Substitutions in a minibinder against a Flavobacterium XRE-family regulator

The target was a Flavobacterium DNA-binding transcriptional regulator with an XRE-family helix-turn-helix domain.

Target sequence: MNIKEKFGQKIKSLREQKGISIEHLANISNVDRNYISDIEKGKRNVSITIIEKLSKGLEVKVQELFNYEE

Starting binder: SLRVAIEIAELMENGKFEDALRVFRNASSGEQQKVIKAFKDFAEKQGEDVENIGFESFNEETQFLIFAIAATDRAKELKEFVESIQ

Backbone model:
């Protein structure tokens, strides 16, 4: 699994643990819904700004986004 | 020297990100900081707002991963940048 796929799976996992839809996360993080969908599928490069917005929307520290251990 | 940073950028260019992470993890703290600085400088050159994320609270591996994922689709340009500042 490449780095974009690992990151996307972690975003999806954290979002699902929070019990919110992609649309809900998009609204609270101010990130486009389709962009989040593509990120979760590992299809899109992620900017530093988007990393920050996702961490705030998911209410986790940025370093948690890169903790891929189960 | 930026030899470790160039090696990491080359591995990224060739799609070998797990090897790039392994090289970073095995480097000394001083070399890790050189890699992070070079990759941060590239992100800034590309117009990323690096100051907004508050890197001071992150360990070196997290800082590396943030800059590396942001540069994934630009790995050739990253390598050329690091070579140019060597």
């Amino acid at each position: 699994m490449n780095i974009k796929e690992k990151f996307g799976q972690k975003i999806k996992s954290l979002r699902e643990q929070k019990g919110i839809s992609i649309e809900h996360l998009a609204n609270i993080s101010n990130v486009d819904r389709n962009y989040i969908s593509d990120i979760e599928k590992g299809k899109r490069n992620v900017s530093i700004t988007i990393i920050e917005k996702l961490s705030k929307g998911l209410e986790v520290k940025v370093q948690e986004l890169f903790n891929y251990e189960e | 020297s930026l030899r470790v940073a160039i090696e990491i950028a080359e591995l990224m260019e060739n799609g070998k990100f797990e090897d790039a992470l392994r090289v970073f993890r095995n480097a000394s703290s001083g070399e890790q900081q050189k890699v992070i600085k070079a990759f941060k400088d590239f992100a800034e050159k590309q117009g990323e707002d690096v100051e907004n994320i508050g890197f001071e609270s992150f360990n070196e591996e997290t800082q590396f991963l943030i800059f590396a994922i942001a540069a994934t689709d630009r790995a050739k340009e990253l390598k050329e940048f690091v070579e140019s500042i060597q």

Nothing was measured in a lab; every structure and outcome here was a computed prediction.

The first variant carried I69->L in the binder's fourth helix, where isoleucine lay against target I3, F7, V46 and F66. Compared with the starting design, it was predicted to bind far more tightly. Leucine kept those partners and added target K4 and I51, while binder D73 also settled against K4. Both side chains are the same size, so moving the branch outward probably suited the shape of this hydrophobic patch. This variant became the incumbent.

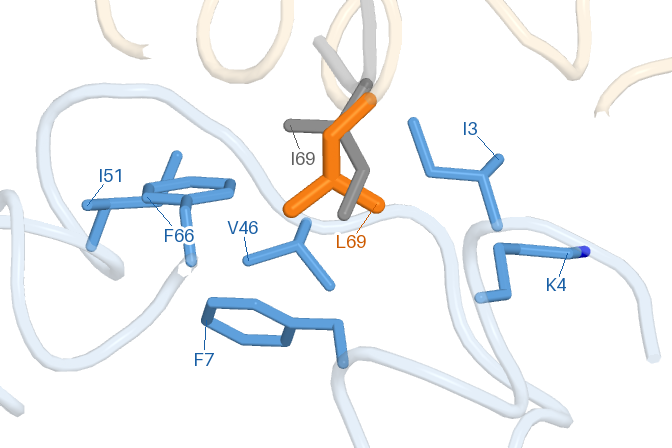
I69->L, with the old side chain gray, the new one orange, and target I3, K4, F7, V46, I51 and F66 blue. Dashes in these pictures mark polar contacts in a single prediction; only those that persist from model to model count as bonds in the text.

N52->K replaced a binder loop asparagine that hydrogen-bonded to target E52. In predicted binding it roughly matched the incumbent, and it was not kept. Lysine rested against E52 without forming a salt bridge, and binder V50 picked up target I48, apparently an even trade for the hydrogen bond.

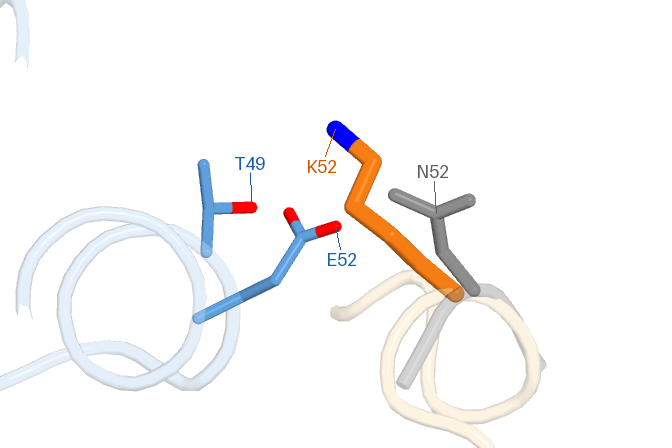
N52->K beside target T49 and E52.

L65->V shortened a fourth-helix residue that leaned on target F66. The modelled grip on the target was far looser than before, so leucine stayed. Valine still met F66, but binder L69 lost target I51, while binder A70 gained a backbone hydrogen bond to target N45. A shorter side chain may have covered the aromatic ring less well.

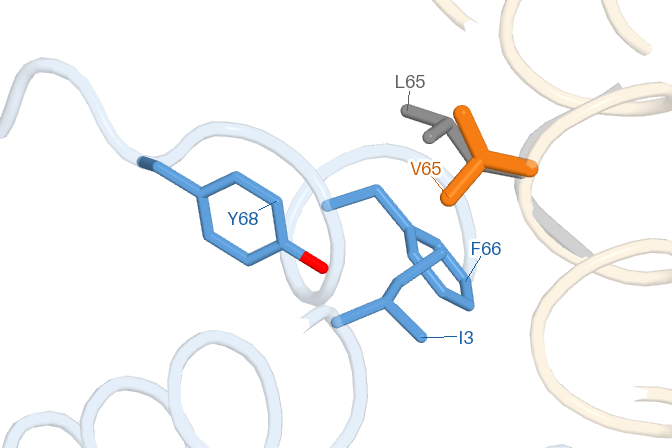
L65->V with target I3, F66 and Y68.

E48->W changed a binder loop glutamate that sat against target S47 and I48 and hydrogen-bonded to the I48 backbone. With this substitution, binding was expected to weaken, and it was dropped. Tryptophan kept both neighbours but not the hydrogen bond. Despite new contacts along the fourth helix, binder I53 and I66 lost target V62, and I66 also lost I48, suggesting that the bulky ring disturbed the nearby packing.

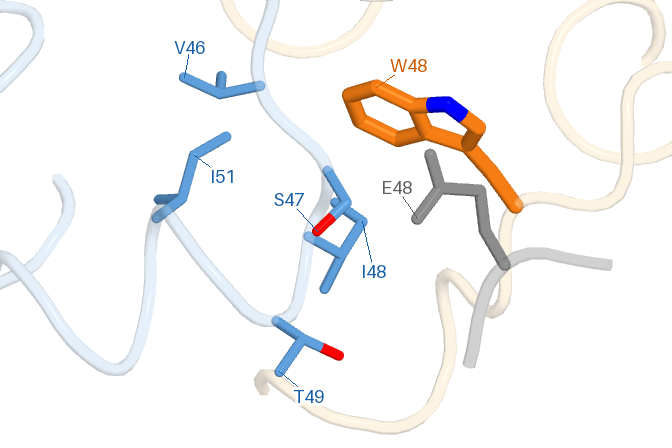
E48->W among target V46, S47, I48, T49 and I51.

In the binder's second helix, F17->K replaced a ring that contacted target I3 and K6. The prediction put affinity far lower than before, and phenylalanine was retained. Lysine reached target M1, N2 and I3 and hydrogen-bonded to the M1 backbone. That probably could not repay the loss of aromatic cover on I3, particularly with a positive charge now close to target K6.

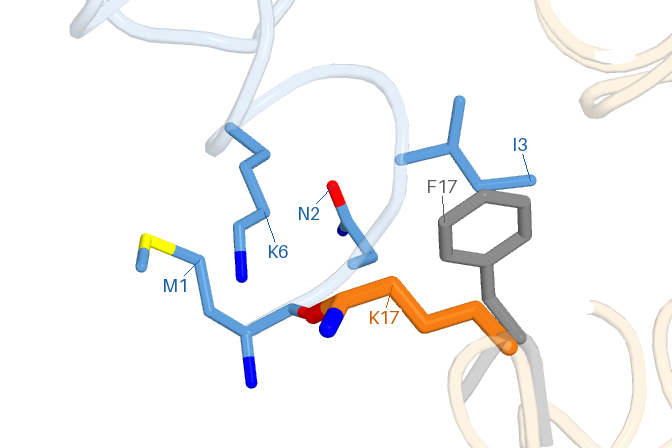
F17->K near target M1, N2, I3 and K6.

F58->V trimmed a binder loop residue that rested on target V62 and Q63. For binding, this was predicted to leave the design about level with the incumbent, which stood. Valine only grazed Q63, binder N52 lost its hydrogen bond to target E52, and binder A70 gained target I48. The ring's contacts seemed to be dispensable.

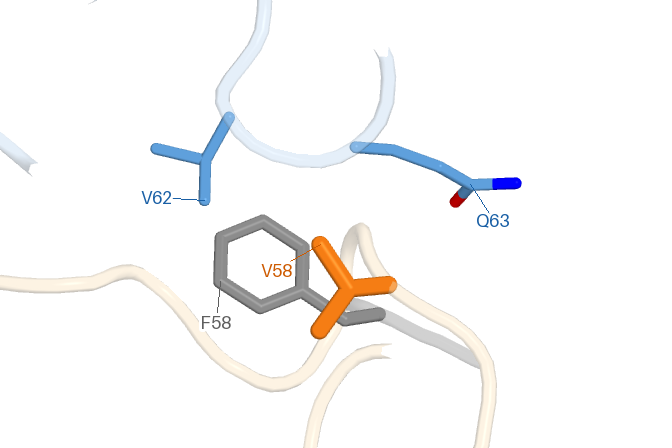
F58->V with target V62 and Q63.

L65->A left just a methyl group where binder leucine had met target F66. Against the incumbent, this variant was computed to bind far more weakly, and it was set aside. Alanine remained in contact with F66, while binder D73 stopped packing against target K4. As with valine, merely touching F66 appeared to be insufficient without a longer side chain.

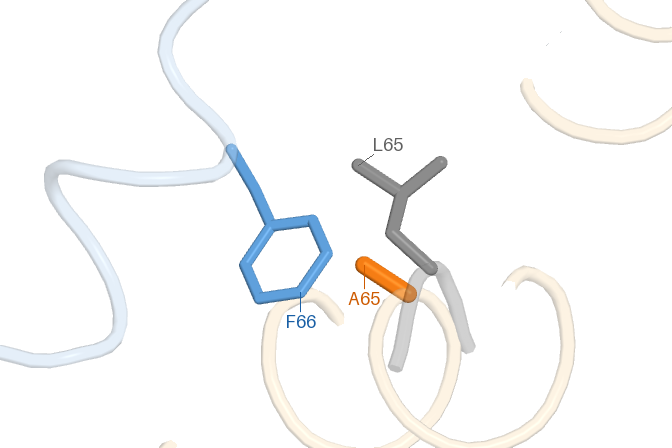
L65->A facing target F66.

L69->K put a charge at the binder position surrounded by target I3, K4, F7, V46, I51 and F66. Its predicted binding fell far short of the incumbent's, so leucine remained. Lysine held F7, V46 and F66 and hydrogen-bonded to target N45, but gave up I3, K4 and I51; binder T72 also lost I3 and K4. The new polar bonds were probably poor compensation for lost packing and a charge in nonpolar surroundings.

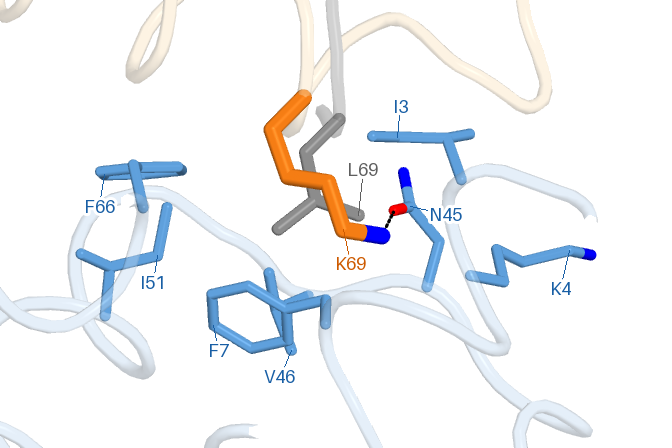
L69->K among target I3, K4, F7, N45, V46, I51 and F66.

T62->Y enlarged a fourth-helix threonine that touched target Q63. The variant's predicted hold on the target was much looser, and it was discarded. Tyrosine reached target F66 as well as Q63, but binder E18 lost its salt bridge to target K6, binder N52 its hydrogen bond to E52, and binder I66 its contact with I48. Such scattered losses suggested that the ring shifted the binder's seating.

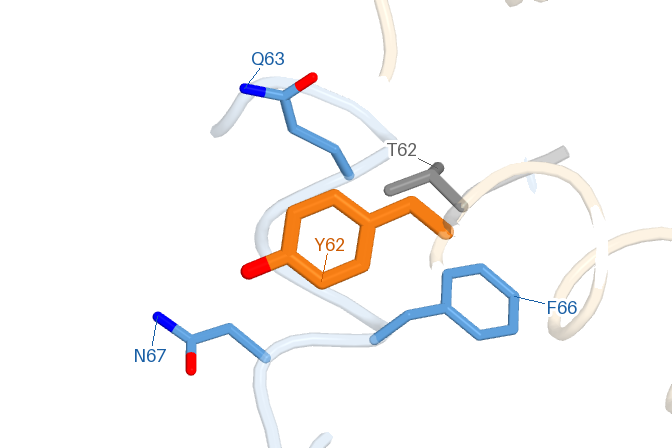
T62->Y beside target Q63, F66 and N67.

L65->K exchanged the binder leucine on target F66 for a charged residue. With this change, binding was expected to stay about the same, and the incumbent was retained. Lysine lay against F66 and hydrogen-bonded to its backbone. Its long aliphatic stem plausibly stood in for leucine, which, taken with valine and alanine, pointed to reach as the requirement here.

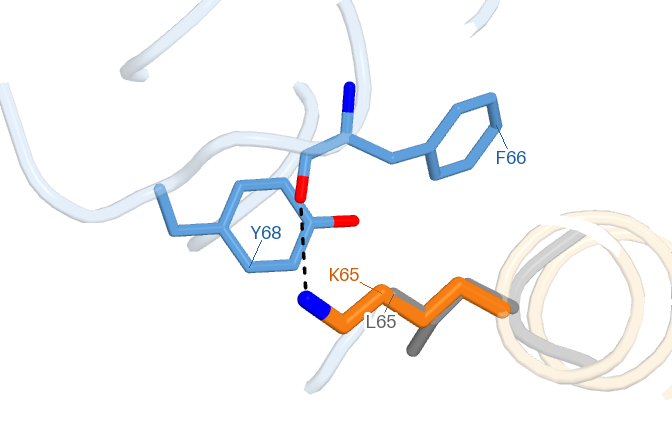
L65->K with target F66 and Y68.

F17->S swapped the binder ring on target I3 and K6 for a small polar group. Computed affinity came out lower than before, and the substitution was dropped. Serine kept only I3, while binder I53 and D73 lost their packing on target E52 and K4, respectively. Lost hydrophobic cover again seemed responsible, with serine perhaps costing less than lysine because it added no charge.

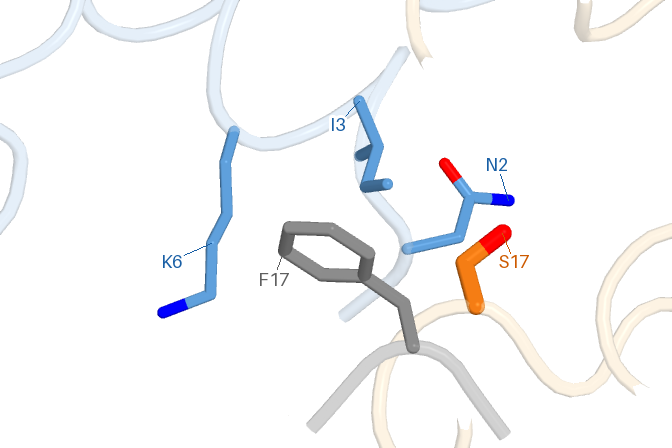
F17->S near target N2, I3 and K6.

L69->G removed the binder side chain that contacted target I3, K4, F7, V46, I51 and F66. As a binder, the variant was predicted to be far inferior to the incumbent, and it went no further. Glycine merely brushed target I3, N45 and V46, although binder A70 gained a backbone hydrogen bond to N45. The patch was presumably left unfilled, and glycine may also have destabilized the helix.

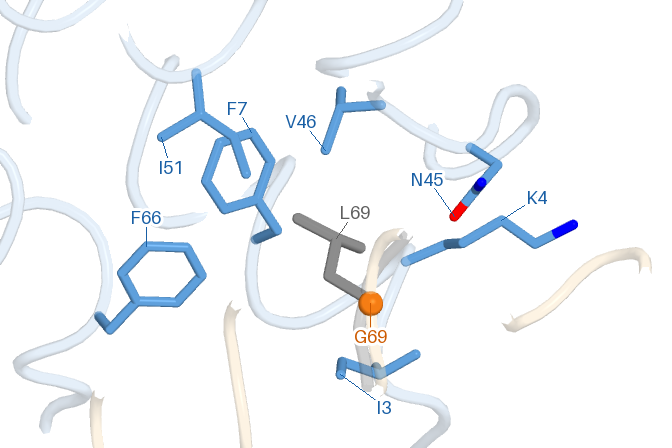
L69->G among target I3, K4, F7, N45, V46, I51 and F66.

A70->V enlarged the neighbouring fourth-helix residue, which only skimmed target N45, V46 and I48. Relative to the incumbent, the variant was predicted to bind more tightly. Valine packed against target S47 and binder L65 gained target Y68, though binder I66 lost V62 and binder F67 drew back from I48. The added methyl groups probably filled a small gap. This became the incumbent, carrying both I69->L and A70->V.

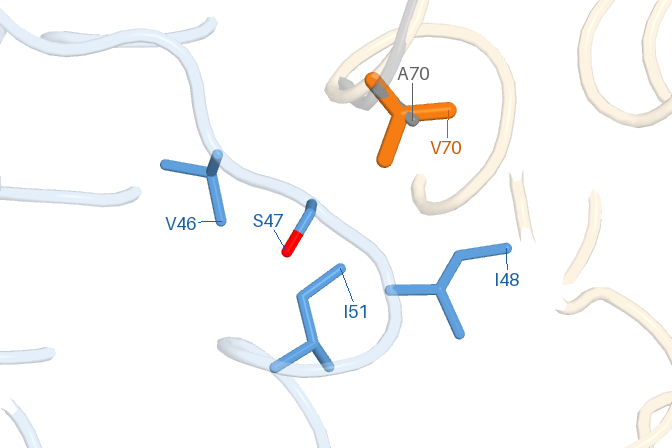
A70->V beside target V46, S47, I48 and I51.

V70->Q replaced that valine, seated on target S47, with a longer amide. In modelled binding it badly underperformed the incumbent, so valine stayed. Glutamine made only glancing contact with target N45, V46 and I48, even though binder I66 regained V62 and binder F67 regained I48. The site seemed to prefer compact nonpolar bulk to a flexible polar chain.

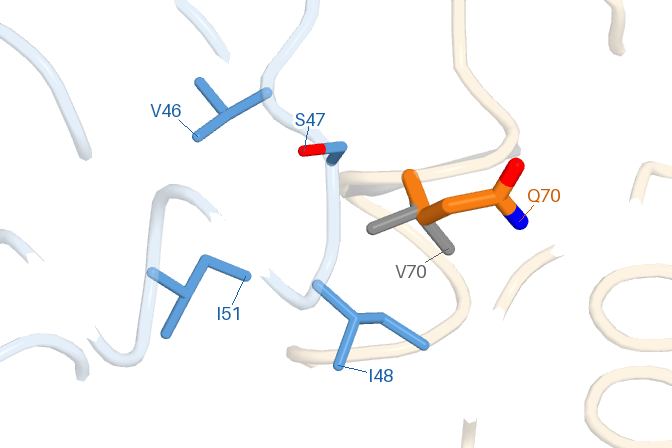
V70->Q beside target V46, S47, I48 and I51.

I66->V took one carbon from a fourth-helix residue lying on target I48 and F66. The predicted grip was neither appreciably tighter nor looser, and isoleucine was kept. Valine held F66 but let go of I48, while binder I53 gained target I51, which may have offset the loss.

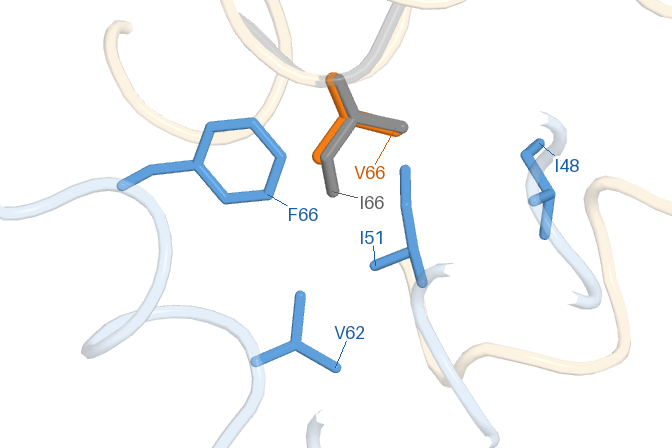
I66->V with target I48, I51, V62 and F66.

F67->L altered a fourth-helix ring that had only marginal contact with target I48. With leucine there, binding was expected to strengthen, and this variant became the incumbent. Leucine itself made no consistent target contact. Binder V70 gained I48, whereas binder F17 lost target N2 and K6 and binder L69 lost I51. The smaller residue may have let V70 settle, but the contacts did not clearly explain the gain.

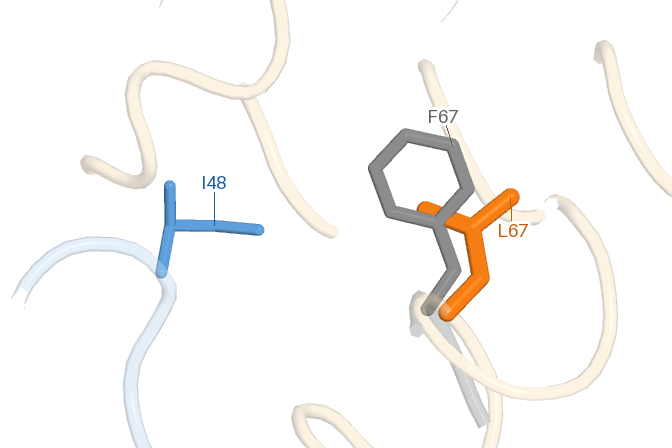
F67->L near target I48.

E18->Y changed a second-helix glutamate that by then only lightly touched target M1 and K6. The calculation left affinity about where it was, and the substitution was not adopted. Tyrosine was similarly peripheral to both residues, and binder F17 regained target N2. Neither side chain at position 18 appeared to contribute much.

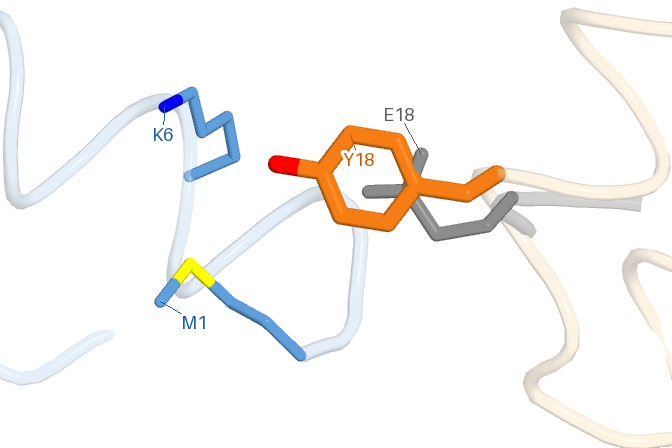
E18->Y near target M1 and K6.

The best design overall combined I69->L, A70->V and F67->L. It was predicted to bind far better than the starting design, with a confidently modelled interface.

Final binder: SLRVAIEIAELMENGKFEDALRVFRNASSGEQQKVIKAFKDFAEKQGEDVENIGFESFNEETQFLILALVATDRAKELKEFVESIQ

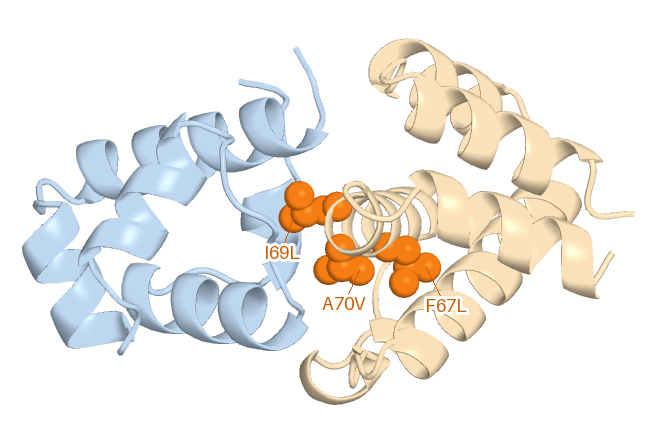
The final complex, with the target pale blue, the binder pale orange, and side chains that differ from the start as orange spheres.

The predictions favored a binder that laid its fourth helix across the target's hydrophobic patch. Binder position 69 did best with leucine against target I3, F7, V46 and F66, and position 70 with a compact valine against target S47 and I48. Position 65 needed a long side chain, leucine or lysine, over target F66, and position 67 did better with leucine than phenylalanine. Outside that helix, the predictions favored keeping binder F17 on target I3, and binder E48 hydrogen-bonded to the target I48 backbone.

Binder positions 18, 52, 58 and 66 each tolerated the one substitution tried. The changes predicted to hurt were lysine or glycine at 69, glutamine at 70, short side chains at 65, polar replacements at 17, and large aromatic rings at 48 or 62. New hydrogen bonds did not rescue variants that gave up the central hydrophobic packing.